Target: nuclear transport factor 2 family protein from Myroides.

Target sequence: MIRTFFILVLIGTYFKTASMSAQNSPLPHPKNELIRLVEQTFAQGALNELDTEQMRKGFHPDFSILIPKGNEIIKLPLDQWIEIVQAYKDSPEKVQSGIRNLHYTIEVLDLTDGTAVVKTEFYRNEQLLITDYLSYIKFGDSWMAVSKVSKEYSINPLHLDL

Starting antibody Fv, numbered sequentially along each chain: VH: QVQLQQSGTELVMPGASVKMSCKASGYLSKKDFIHWVKQRPGQGLEWIGSIFIANLSISHNEKFKGKATLTVDESSSTAYMQLSSLTSEDSAVYFCSRVDLDNDGREYWGQGTSVTVSS VL: DIVLTQSPAILSVSPGERVSFSCRASQNIENKLHWYQQRTNESPRLIIKYASQSVSGIPSRFSGSGSGTDFTLSINSVESEDIADYYCQQNYLNRRTFGGGTKLELK

A model of the two together, with the target as the first chain:
Amino acid sequence: MIRTFFILVLIGTYFKTASMSAQNSPLPHPKNELIRLVEQTFAQGALNELDTEQMRKGFHPDFSILIPKGNEIIKLPLDQWIEIVQAYKDSPEKVQSGIRNLHYTIEVLDLTDGTAVVKTEFYRNEQLLITDYLSYIKFGDSWMAVSKVSKEYSINPLHLDL
Amino acid sequence: QVQLQQSGTELVMPGASVKMSCKASGYLSKKDFIHWVKQRPGQGLEWIGSIFIANLSISHNEKFKGKATLTVDESSSTAYMQLSSLTSEDSAVYFCSRVDLDNDGREYWGQGTSVTVSS
Amino acid sequence: DIVLTQSPAILSVSPGERVSFSCRASQNIENKLHWYQQRTNESPRLIIKYASQSVSGIPSRFSGSGSGTDFTLSINSVESEDIADYYCQQNYLNRRTFGGGTKLELK
């Protein structure tokens, strides 16, 4: 059985024309490393735990959420998004509500040489609330989100005061 | 068709622990929840907790924190619940259920595991 | 915790009758209320989800209504196979609780 380790130099044991076929250790596959970052900085960090320091680690300073309004796009920059998250965190009623106990899935849709697209889905009450598509760029050794587009399946599913 | 097969009847001593299993006949998907439910003889249903397969995150009924431990072995598609420090109040049938979000939240239920804590 | 109160505890009916089951939540749970059937010596099965949504494989004589705090399950013409215990269950904010149940029995 072929293990899903990707070792680019271990190609073919098959008659020099690739007749059988070979991996990486429990150390991160590139997609798994990105999945953990998305979990720590976005799904758990930004949405569940309201952890603005994790947001700054995972999101580029020039990041924007791209929000359609009619035929226009409103860009919500990272600093304003952090401000909204902090305002939520400072509201005892909202923090105590339990709204920020989301279940989620994270899928790296594609990853090519320091760029990636990640799909996340968020659930509450076993219903899909939000689908996000995040674009990532690797700056040196660090992945950073640079944009997000989203589909929300109900009005204001995170109960934000906008 | 049997979608969830639970382990057999347990007769156990007070103070002991028991670990029961809930094996899915197919592959557990990342978008599956596994729930556990208690039913004492002649009584209603009581939710114990759940585990979401994608990241193994757990929700518990507060009443069962410290009592019930939920785990999954993804390679065998088997969920487990361990009950600790058993008392006569733990004598019950324990059901597992699977909620398949990829299939419109379709629910499958195991047949139940009977646990009797001897006096 | 969100408490669900079911009434009555027992419904006694003849085949063909219409019956209704009541479930009241201790707080607003929107439409996050679900109904389960459990026949003697069987596992529970989901019969209505999100207050009023049908479940595949469940007879159309079962229907649900309500929102907020007051919810109703109805069987418009009871059949002998419907003799069971019925539970409401809420999953508001990812935590589940069950009501105490209503037993449906034959007169």

All structures and binding effects described here are computed predictions, not measurements.

## Candidate 1

Should I expect VH A54G with VL R96H to change binding?

Prediction: Yes, for the better, and this becomes the template. VH Gly54, like alanine, only grazes target Tyr104 and Thr105. VL His96 gives up arginine's salt bridge to target Glu126, and VH Asn55 loses a hydrogen bond to target Tyr104. The contacts do not explain the gain, but the salt bridge appears dispensable.

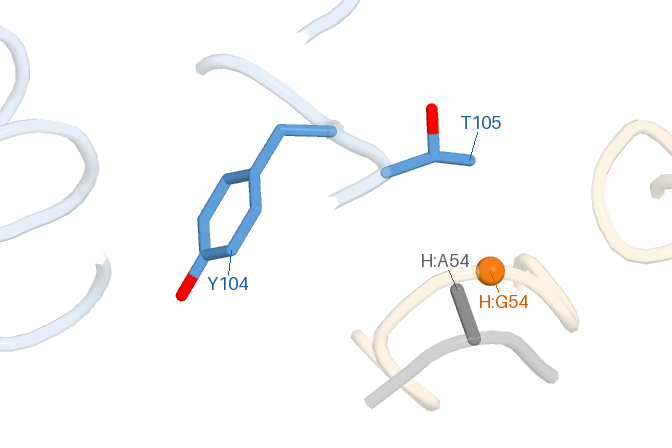
VH A54G beside target Tyr104 and Thr105, with the old side chain gray, the new orange and the target blue. Dashes in these pictures mark polar contacts in a single prediction; a bond that most other predictions lack is treated as absent in the text.

## Candidate 2

Is VH L101F with VL Y50E likely to gain or lose affinity?

Prediction: Likely to lose a great deal, with no reliable pose. In the template, VH Leu101 rests against target Tyr123 and Glu126, while VL Tyr50 hydrogen-bonds to the backbone of target Asn125. Phenylalanine may crowd the site, or glutamate may be repelled by target Glu126.

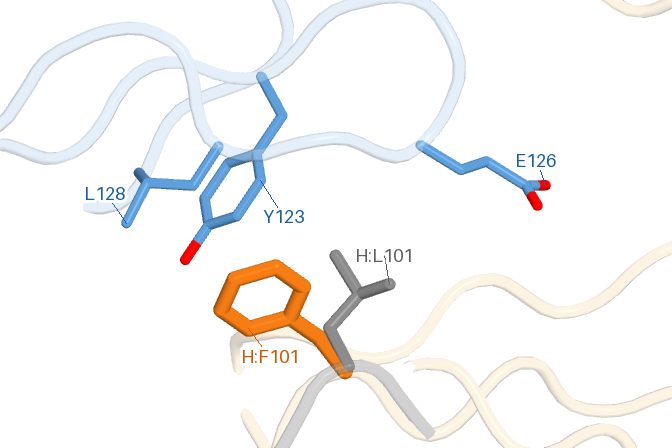
VH L101F, overlaid on the earlier pose, with target Tyr123, Glu126 and Leu128.

## Candidate 3

Does VH H35Q/L101I outperform the template at binding?

Prediction: No, it underperforms badly. VH Gln35 drops histidine's hydrogen bond to target Glu126. VH Ile101 still touches that glutamate but loses target Tyr123, perhaps because isoleucine branches closer to the backbone. Either loss could be responsible.

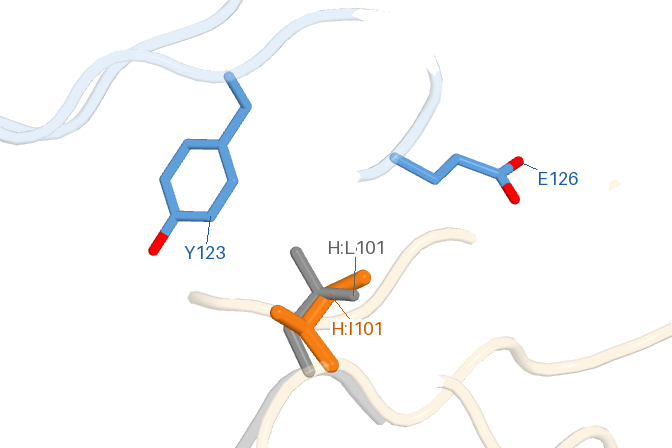
VH L101I with target Tyr123 and Glu126.

## Candidate 4

For binding, is VH F33H with VL N94Y an upgrade or a downgrade?

Prediction: A large downgrade, without a dependable pose. The template's VH Phe33 lies against target His103 and Glu126, and VL Asn94 hydrogen-bonds to the backbone of target Asn101 and Asn125. Histidine offers less nonpolar surface, and tyrosine may be too bulky for asparagine's niche.

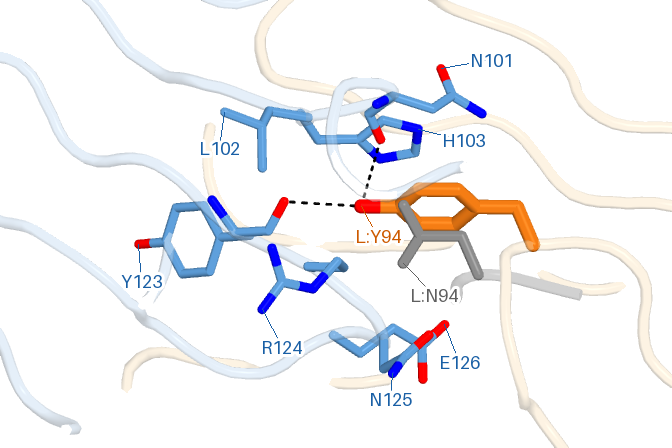
VL N94Y with the target segments Asn101–His103 and Tyr123–Glu126.

## Candidate 5

Should I expect VL K32A/N91I to leave binding intact?

Prediction: It changes for the better, giving a new template. VL Ala32 withdraws from target Asn125. VL Ile91 trades a hydrogen bond to that residue's backbone for packing against both it and target Glu126, whose backbone now bonds to VL Tyr50. A closer fit around this target loop may be the reason.

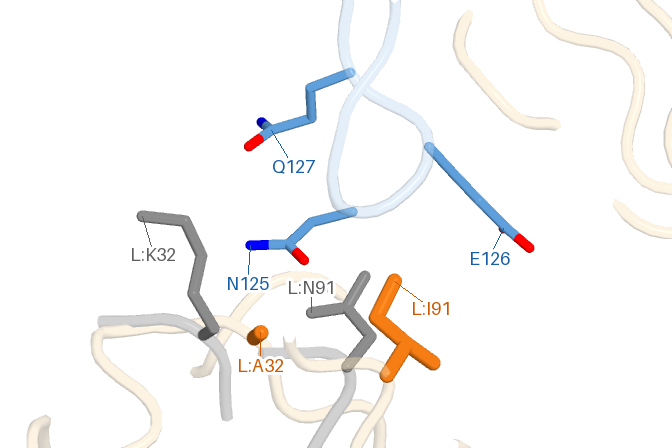
VL K32A/N91I with target Asn125, Glu126 and Gln127.

## Candidate 6

Would VH F33P with VL Y50W gain or lose affinity?

Prediction: It would lose heavily. VH Pro33 no longer covers target His103. VL Trp50 contacts target Asn125 and Gln127 but lacks tyrosine's hydroxyl, and the hydrogen bonds to the backbone of target Asn125 and Glu126 disappear. Extra ring surface seems a poor exchange for these losses.

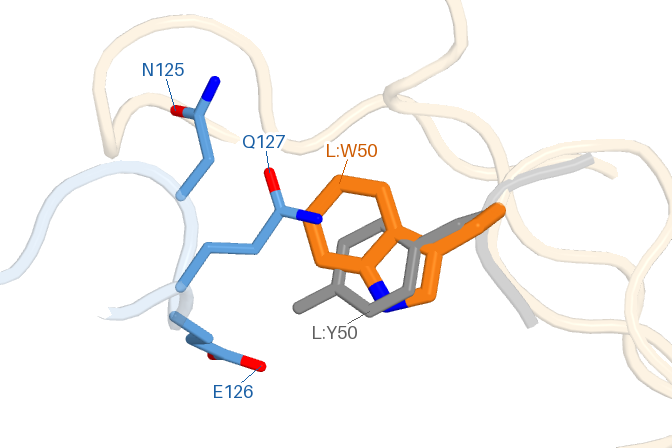
VL Y50W with target Asn125, Glu126 and Gln127.

## Candidate 7

Does VH G54R with VL L93I bind better than the template?

Prediction: No, far worse. VH Arg54 adds a salt bridge to target Glu39 and hydrogen bonds to target Tyr104, but VH Phe52, Asn55 and Ser57 each lose a contact. VL Ile93 loses leucine's packing with target Gly98 and Arg124 and its backbone bond to target Asn125. The new bonds apparently cannot compensate.

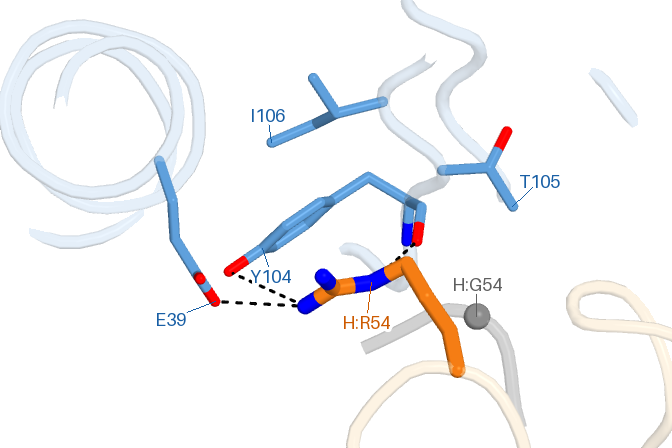
VH G54R with target Glu39, Tyr104, Thr105 and Ile106.

## Candidate 8

Is VL Y92H/L93W an upgrade or a downgrade for binding?

Prediction: A downgrade. VL position 92 only brushes target Asn125 with either residue. VL Trp93 leaves target Gly98 but reaches target Ser97, Ile99 and His159, keeping its other contacts. That broader reach does not account for the decline.

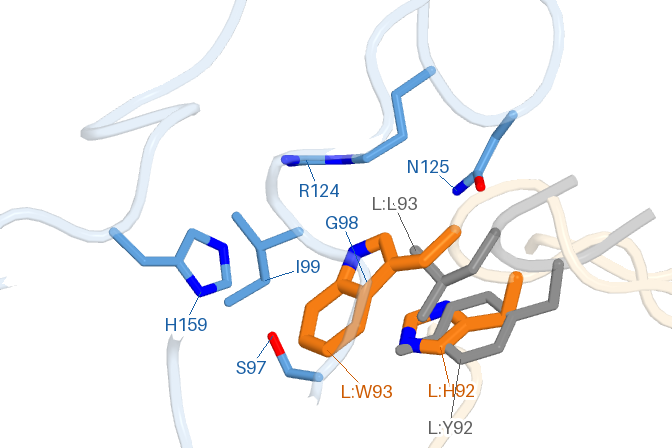
VL Y92H/L93W with target Ser97–Ile99, Arg124, Asn125 and His159.

## Candidate 9

Should I expect VH F33Y/F52I to alter binding?

Prediction: Yes, for the worse. VH Tyr33 keeps phenylalanine's packing and adds a hydrogen bond to target His103. VH Ile52, however, loses target His103 and Tyr104, and VH Ser57 cedes its bond with that histidine to VH Ser59. The target strand probably suits a broad, flat ring at VH 52.

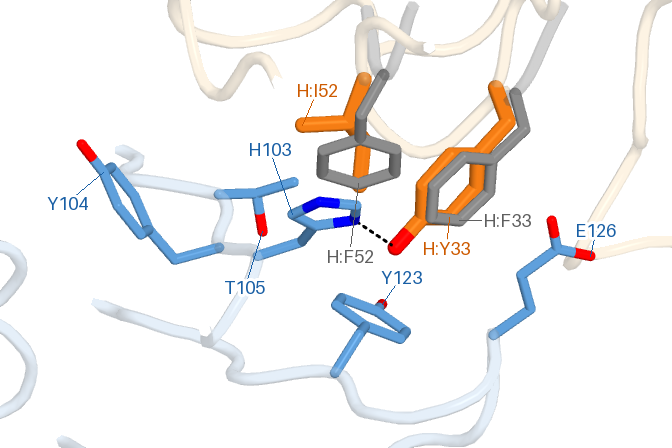
VH F33Y/F52I with target His103–Thr105, Tyr123 and Glu126.

## Candidate 10

Is VH F33Y/I53L/D102R/D104N likely to gain or lose affinity?

Prediction: Likely to gain, and it becomes the template. VH Tyr33 again bonds to target His103, this time with VH Phe52 retained. The other three positions make no lasting target contact, before or after. The hydrogen bond may help, but so may altered loop shape or the removal of two negative charges.

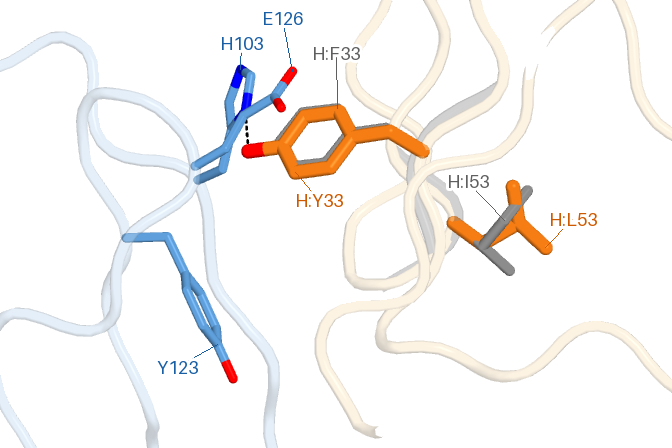
VH F33Y/I53L with target His103, Tyr123 and Glu126.

## Candidate 11

Does VH V99T with VL Y92F outperform the template?

Prediction: No, they bind about alike, and the template stays. VH position 99 only skims target Glu126, and VL position 92 target Asn125, before and after. Such marginal positions seem to tolerate conservative substitutions.

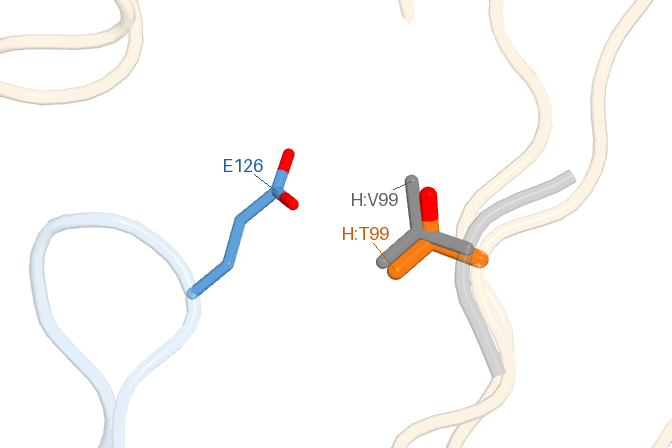
VH V99T beside target Glu126.

## Candidate 12

For binding, is VH N55F with VL I91T a step up or down?

Prediction: A step down. VH Phe55 exchanges hydrogen bonds to the backbone of target Tyr104 for packing that extends to target Ile35, Glu39 and Ile106. The smaller, more polar VL Thr91 loses isoleucine's fit against target Asn125 and Glu126. Both changes could contribute.

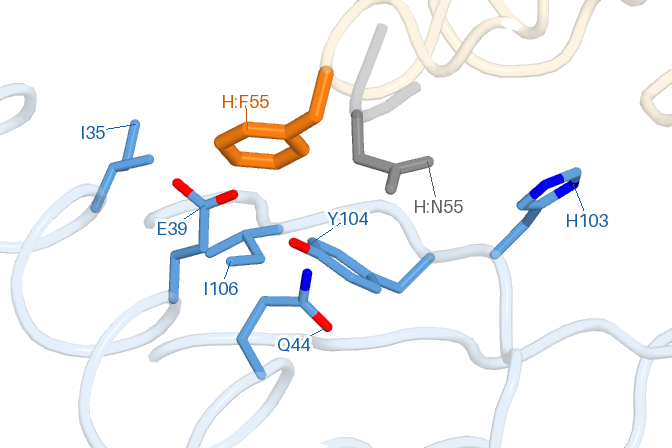
VH N55F with target Ile35, Glu39, Gln44, His103, Tyr104 and Ile106.

## Candidate 13

Should I expect VH Y33F/G54A with VL I91N/H96R to preserve binding?

Prediction: No, these four reversions weaken it. VL Arg96 regains its salt bridge to target Glu126, and VL Asn91 its bond to target Asn125. But VH Phe33 cannot hydrogen-bond to target His103, and VH Phe52 loses target Tyr104, Thr105 and Tyr123. VH Ala54 stays peripheral. The lost packing may outweigh the restored polar contacts.

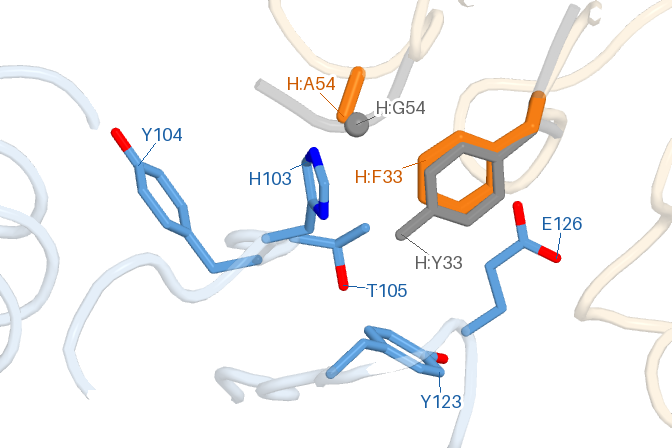
VH Y33F/G54A with target His103–Thr105, Tyr123 and Glu126.

## Candidate 14

Would VH Y33R with VL A32Y/I91R/Y92F gain or lose affinity?

Prediction: It would lose a great deal. VH Arg33 and VL Arg91 both form salt bridges to target Glu126, at the expense of packing on target His103 and Asn125. VL Tyr32 bonds to target Gln127, while VL Phe92 remains marginal. The pose shifts, perhaps because two long, charged side chains crowd one glutamate.

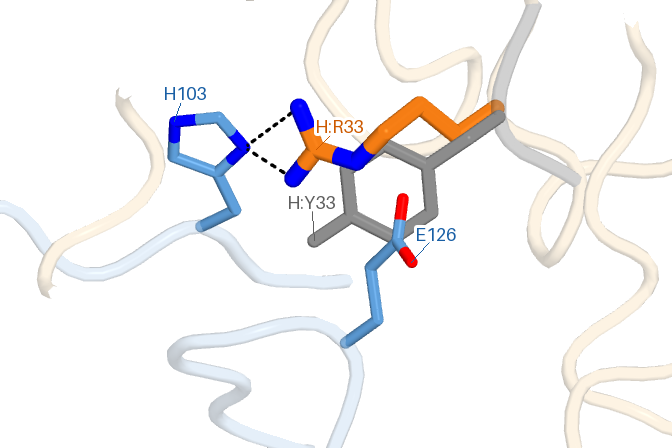
VH Y33R with target His103 and Glu126, the old binder overlaid on the new pose.

## Candidate 15

Does VH Y33R/L101E with VL I91R/L93V beat the template at binding?

Prediction: No, it falls far behind, and no credible pose emerges. Three residues that pack around target Glu126 become charged, and VH Glu101 could repel it. VL Val93 may also be too short to reach target Gly98, Ile99 and Arg124.

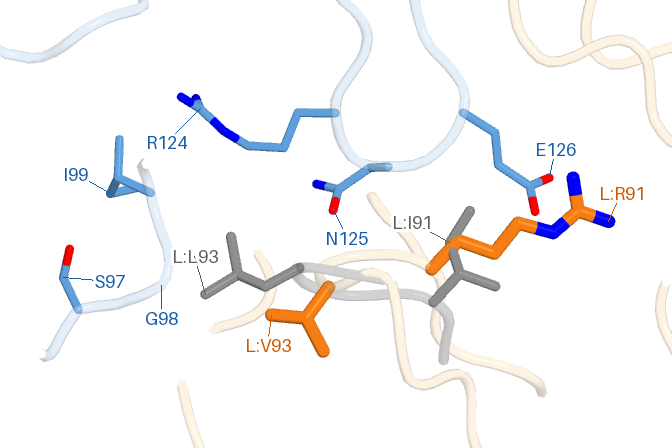
VL I91R/L93V, overlaid on the earlier pose, with target Ser97–Ile99 and Arg124–Glu126.

## Candidate 16

Is VH Y33W/N55W an upgrade or a downgrade for binding?

Prediction: A downgrade, with a shifted pose. VH Trp33 keeps its packing but loses the hydrogen bond to target His103. VH Trp55, like phenylalanine there, reaches target Ile35, Glu39 and Ile106 but forfeits the backbone bonds to target Tyr104. Larger rings seem not to replace these hydrogen bonds.

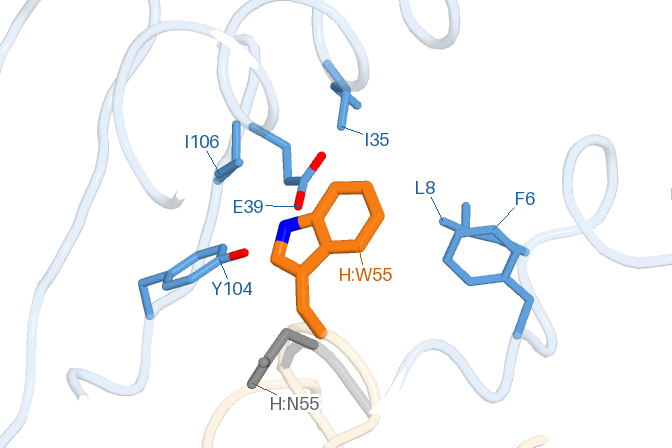
VH N55W with target Ile35, Glu39, Tyr104 and Ile106, the old binder overlaid on the new pose.

## What does this target want from a binder?

The best design is candidate 10, predicted to bind far better than the start, with a confidently modelled interface. It carries VH F33Y/I53L/A54G/D102R/D104N and VL K32A/N91I/R96H.

Final sequence: VH: QVQLQQSGTELVMPGASVKMSCKASGYLSKKDYIHWVKQRPGQGLEWIGSIFLGNLSISHNEKFKGKATLTVDESSSTAYMQLSSLTSEDSAVYFCSRVDLRNNGREYWGQGTSVTVSS VL: DIVLTQSPAILSVSPGERVSFSCRASQNIENALHWYQQRTNESPRLIIKYASQSVSGIPSRFSGSGSGTDFTLSINSVESEDIADYYCQQIYLNRHTFGGGTKLELK

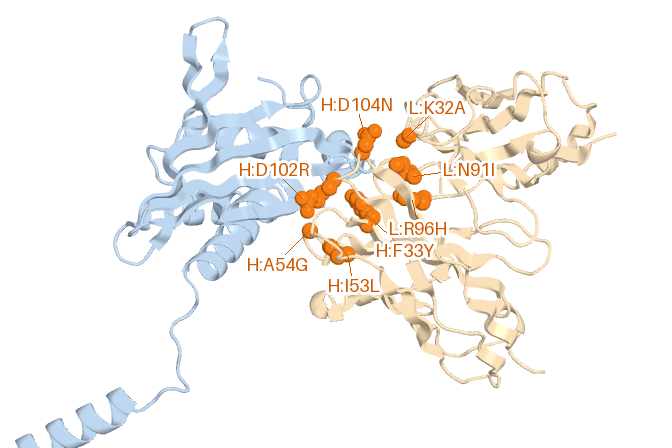
The final complex, with the target pale blue, the binder pale orange and the substituted side chains as orange spheres.

Along the target's His103–Thr105 strand, the predictions favor aromatic rings at VH Tyr33 and Phe52, glycine at VH 54, and small hydrogen-bonding residues at VH Asn55 and Ser57. Nearby, VH Lys31 pairs with target Glu121.

Around target Tyr123–Gln127, they favor aliphatic packing from VH Leu101, VL Ile91 and VL Leu93, with hydrogen bonds from VH His35 and VL Tyr50. VL Asn94 bonds to the backbone of target Asn101.

They disfavor surrounding target Glu126 with charges, placing large rings at VH 55 or VL 93, and swapping either leucine for a β-branched residue. Since every candidate combines substitutions, these preferences remain inferences.